Interviewer: The target is a DUF982 domain-containing protein from Rhizobium: MFQTAWRKPVVVRLPKNIRIIRTAAEATDCLTVDWPIRHGNAYEAALRACIDCFEGYTTANETRIAFVAACREANALISA

The starting binder is an antibody Fv: VH: EVQLVQSGAEVKKPGSSVKVSCKASGGSSGPNAWSWVRQAPGQGLEWMGGIWDSLGTTNYAQKFQGRVTITADESTSTAYMELSSLRSEDTAVYYCARITYGPRGKPSWGQGTLVTVSS VL: NFMLTQPHSVSESPGKTVTISCTRSSGDISSNSLYWYQQRPGSAPTTVIYRFDEKPSGVPDRFSGSIDSSSNSASLTISGLKTEDEADYYCQSALRVVTGPVFGGGTKLTVL

Where do they meet?

Designer: Mostly along the target's helices and an adjoining loop. Binder residues are marked HC or LC for heavy or light chain and numbered sequentially along each, while unmarked residues are the target's. HC P31 rests on T28, T32, L47 and I51, and HC Y101 covers I51, F54 and E55. The light chain surrounds the stretch from F54 to Y57. All structures and effects on binding here are computed, not measured.

Interviewer: What does LC N32H do?

Designer: Predicted affinity is higher, so this becomes the working design. Like asparagine, histidine hydrogen-bonds to the G56 backbone and lies against Y57, though its ring may suit that tyrosine better. Elsewhere, LC R96 gains a salt bridge with D52.

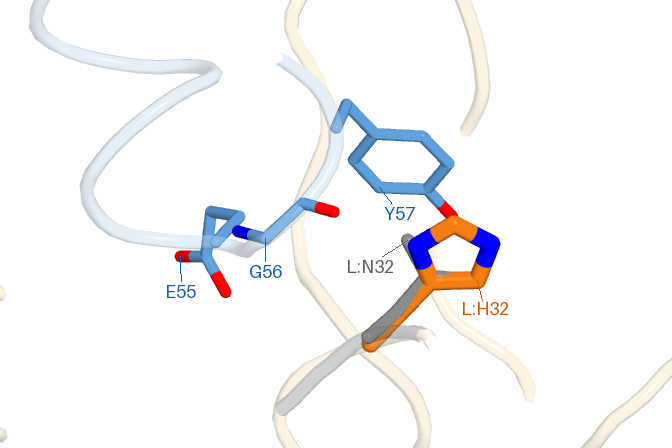
LC N32H, with the old side chain gray, the new one orange, and target residues E55, G56 and Y57 blue. Only one of the repeated predictions is pictured each time, with dashes for its possible hydrogen bonds; the description keeps to bonds found in a majority of the models.

Interviewer: And LC Y35R?

Designer: The calculation disfavors it. Tyrosine's hydrogen bond and packing with E55 give way to a salt bridge, while LC S33 and LC H32 lose hydrogen bonds. The charge pairing apparently fails to repay that disturbance.

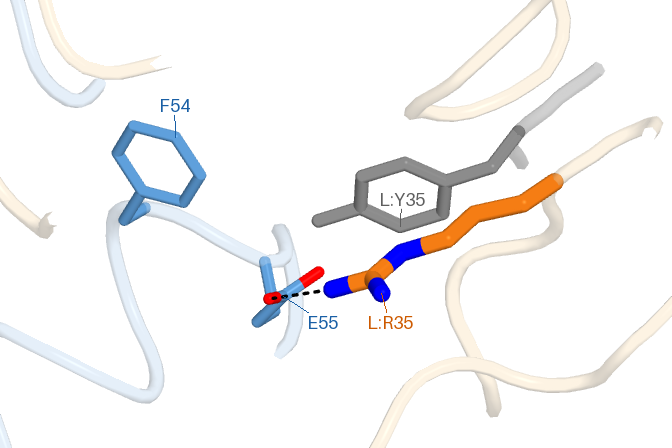
LC Y35R beside target F54 and E55.

Interviewer: How does HC G30Y + LC R96V fare?

Designer: It is a large predicted loss. Valine cannot reproduce arginine's salt bridge with D52, and tyrosine adds bulk near T32. The variant has no reliable modelled placement, however, so its contacts and the cause are uncertain.

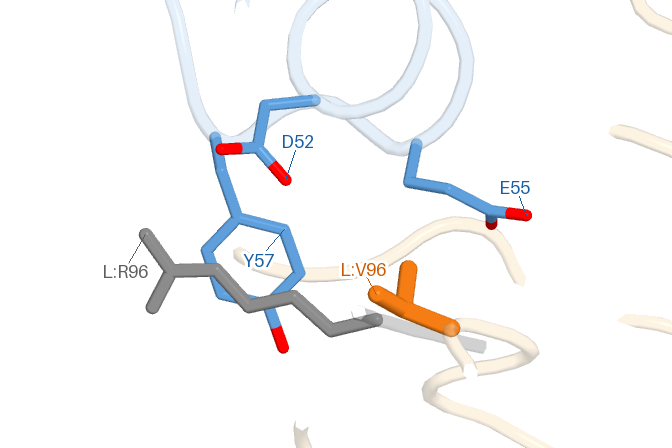
LC R96V near target D52, E55 and Y57, with the variant laid onto the earlier design's pose.

Interviewer: What about HC S54I + HC G105F?

Designer: The modelled interaction gets stronger, and both edits carry forward. Isoleucine settles against L47, which serine only grazes, and phenylalanine reaches F54 where glycine has no steady contact, although HC I99 loses its hold on F54. Both plausibly bury more nonpolar surface, but their contributions cannot be separated.

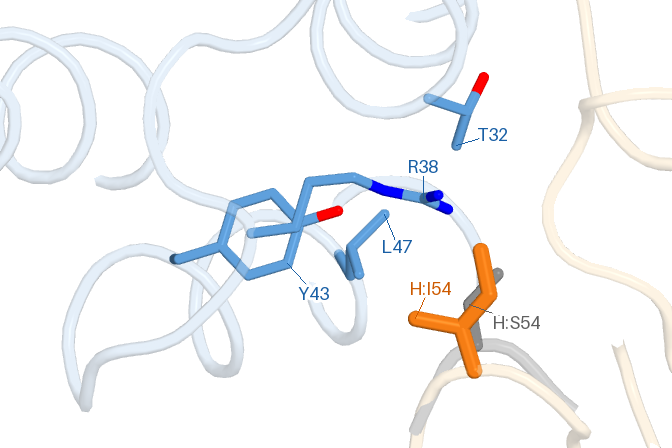
HC S54I among target T32, R38, Y43 and L47.

Interviewer: What happens with HC P31I?

Designer: It is expected to help, and it joins the working design. Isoleucine keeps proline's contacts with T28, L47 and I51 but gives up T32. The branched side chain may fit this hydrophobic patch better, though the contacts alone don't explain the gain.

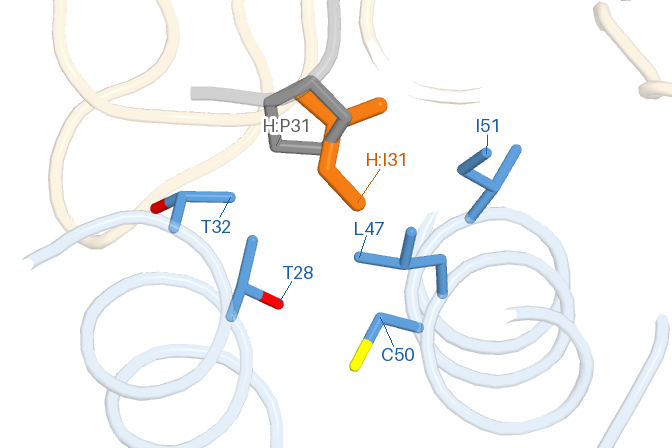
HC P31I with target T28, T32, L47, C50 and I51.

Interviewer: And HC P103W + LC H32I?

Designer: Predicted affinity is lower. HC P103 touches D29 and makes a backbone hydrogen bond to Q3, whereas tryptophan finds no stable partner. LC I32 loses the bond to G56 and only brushes Y57. Either change could be responsible.

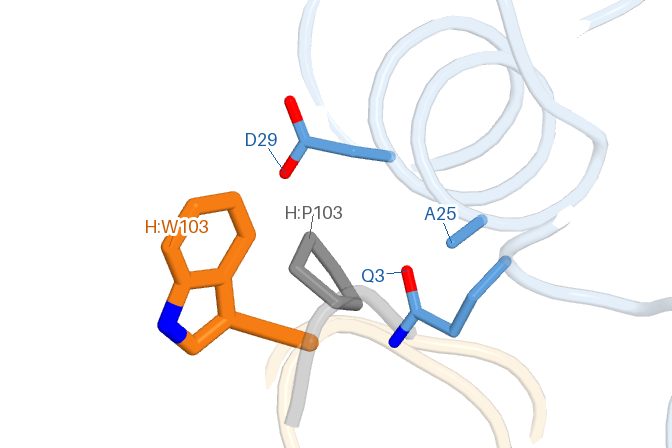
HC P103W near target Q3, A25 and D29.

Interviewer: What comes of LC H32F + LC R51W?

Designer: The pair is expected to hurt. Phenylalanine lies against G56 and Y57 but cannot make histidine's hydrogen bond. Tryptophan keeps arginine's contact with F54 and adds a bond to its backbone. That exchange doesn't clearly explain the result.

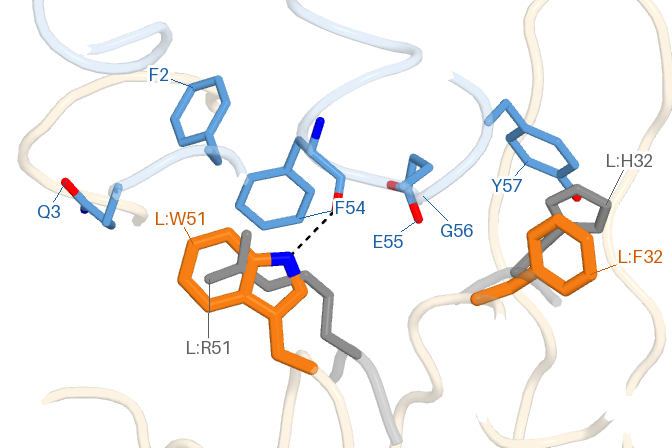
LC H32F + LC R51W with target F2, Q3, F54, E55, G56 and Y57.

Interviewer: How about HC F105K + LC R96G?

Designer: The modelled interaction gets much weaker. Lysine still reaches F54, though without an aromatic ring, while glycine gives up the D52 salt bridge and most contact with Y57. HC E74 also loses its salt bridge with R38. This variant alone cannot apportion the damage.

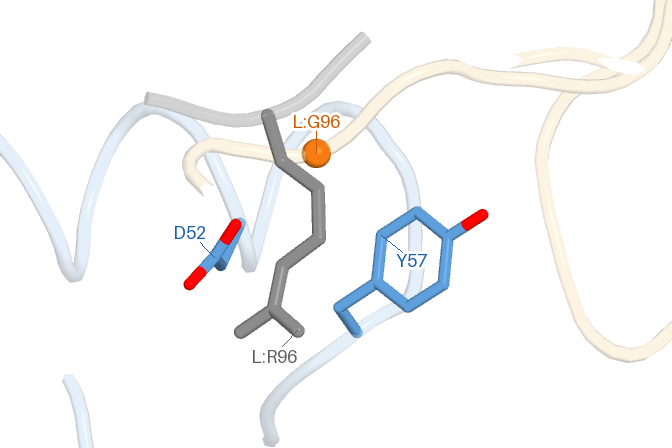
LC R96G beside target D52 and Y57.

Interviewer: What does LC L95E do?

Designer: It gives a predicted loss. Leucine skims I51 and E55, glutamate merely skims Y57, and LC H32 loses its contacts with G56 and Y57. An extra negative charge may be unwelcome near the acidic D52 and E55.

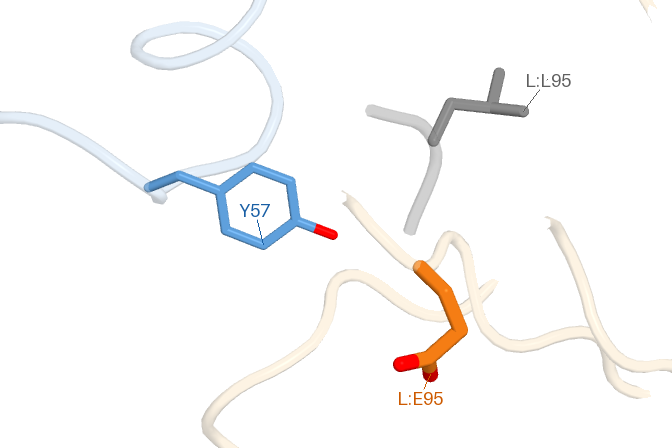
LC L95E near target Y57, with the old binder laid onto the new pose.

Interviewer: And HC I31V + LC R96W?

Designer: That variant is strongly disfavored by the calculation. The shorter valine keeps I51 but no longer reaches T28 or L47. Tryptophan holds neither D52 nor Y57, so both chains give up contacts.

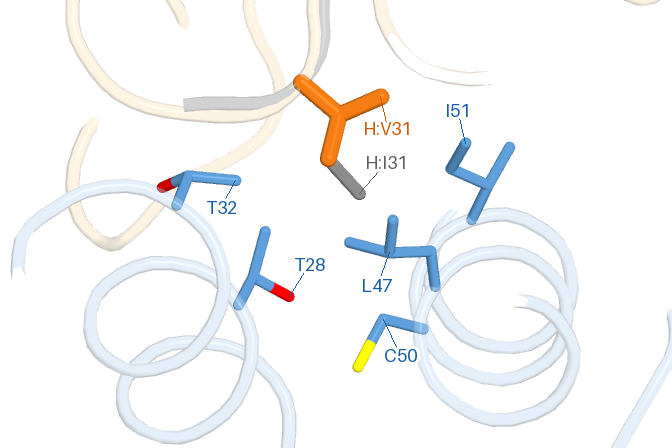
HC I31V among target T28, T32, L47, C50 and I51.

Interviewer: What about LC R51Y + LC A94I?

Designer: Predicted affinity is far lower. Tyrosine makes only glancing contact with F2 and F54, where arginine rests against F54. Isoleucine retains E55 and adds a backbone hydrogen bond to Y57, but LC H32 loses its bond to G56. The new shapes may shift how the light chain sits.

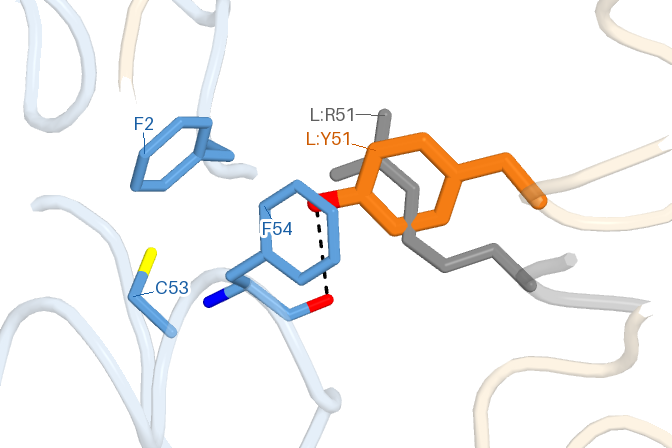
LC R51Y beside target F2, C53 and F54.

Interviewer: How does LC R96G fare alone?

Designer: It brings a large predicted loss. The D52 salt bridge and the packing against Y57 go, and new backbone hydrogen bonds nearby don't compensate. This edit could therefore account for the earlier result with HC F105K. Every variant replacing LC R96 fares far worse, which suggests that its charge and reach matter.

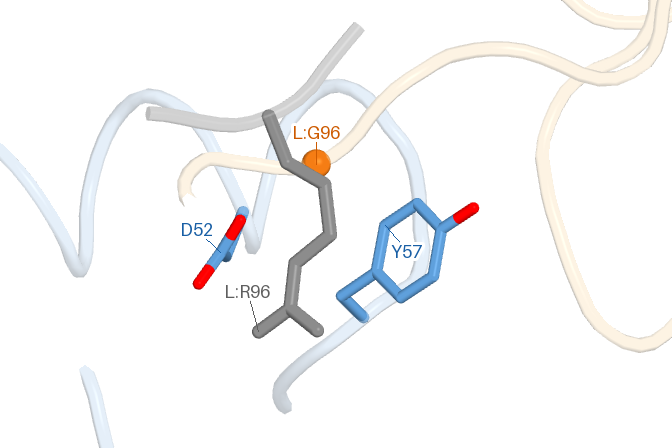
LC R96G with target D52 and Y57.

Interviewer: What happens with HC W52I + HC I99K?

Designer: The pair is favored by the calculation and enters the working design. Isoleucine keeps tryptophan's contact with I51, and lysine just reaches E55 from a position with no steady contact before. HC I54 gains Y43 and HC L55 gains R48, although LC H32 loses its G56 bond. A smaller side chain may let the loop settle, or lysine may complement the acidic surface, but neither effect is isolated.

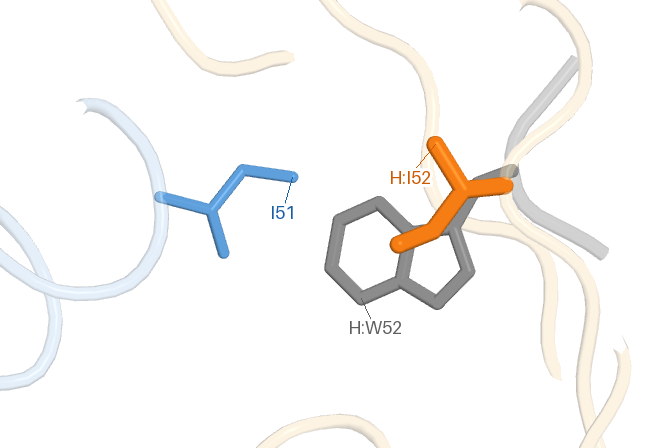
HC W52I beside target I51.

Interviewer: And HC L55N?

Designer: The modelled interaction gets weaker. Leucine spans E44, L47 and R48, whereas asparagine keeps only E44, adding a hydrogen bond there. Broad nonpolar coverage seems worth more than that bond.

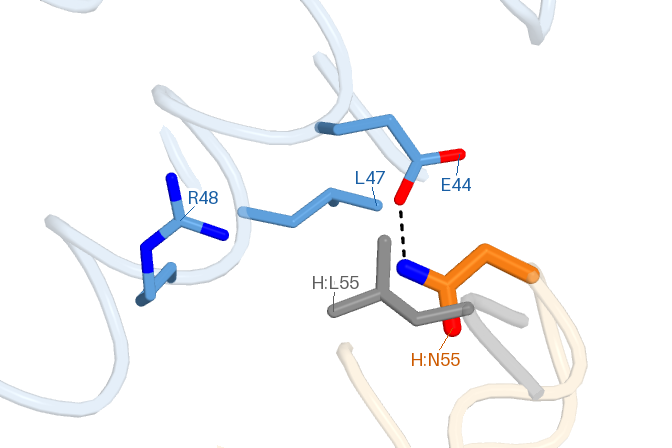
HC L55N with target E44, L47 and R48.

Interviewer: What does HC G30S do?

Designer: It is expected to hurt. Glycine's backbone hydrogen bond to T32 dwindles to a light touch, and HC I54 loses Y43. Glycine may allow a backbone shape that residues with side chains adopt less easily.

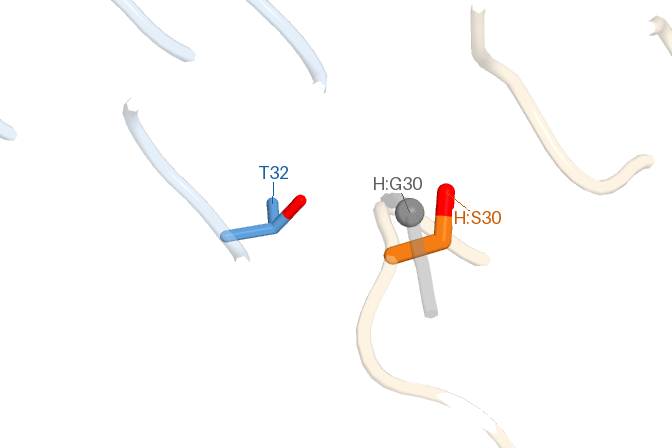
HC G30S beside target T32.

Interviewer: Which design comes out best overall?

Designer: The one carrying HC P31I + HC W52I + HC S54I + HC I99K + HC G105F + LC N32H. Its predicted affinity is far higher than the start's, and its interface is modelled with confidence. Its sequence is: VH: EVQLVQSGAEVKKPGSSVKVSCKASGGSSGINAWSWVRQAPGQGLEWMGGIIDILGTTNYAQKFQGRVTITADESTSTAYMELSSLRSEDTAVYYCARKTYGPRFKPSWGQGTLVTVSS VL: NFMLTQPHSVSESPGKTVTISCTRSSGDISSHSLYWYQQRPGSAPTTVIYRFDEKPSGVPDRFSGSIDSSSNSASLTISGLKTEDEADYYCQSALRVVTGPVFGGGTKLTVL

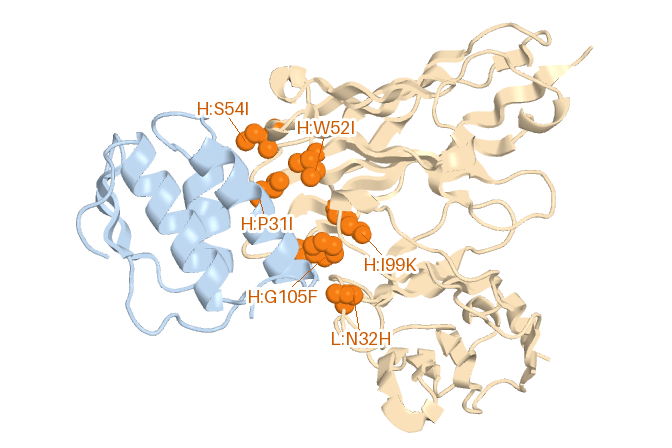
The whole final complex, with the target pale blue, the binder pale orange and side chains that differ from the start as orange spheres.

Interviewer: So what does this target want from a binder?

Designer: The predictions favor aliphatic side chains over the helical patch around L47 and I51, supplied by HC I31, HC I52, HC I54 and HC L55. Around F54 they favor the rings of HC Y101, HC F105 and LC Y50, alongside LC R51. E55 takes hydrogen bonds from HC Y101, LC S33 and LC Y35, while Y57 is met by LC H32 and LC R96. That arginine is the clearest residue to keep, even though its D52 salt bridge is not evident in the final model.

The calculations argue against a side chain at HC G30, a short polar replacement for HC L55, an acid at LC L95 and arginine at LC Y35. Preferences drawn from paired edits are less certain, but an added hydrogen bond or salt bridge is not enough for a predicted gain if the surrounding fit suffers.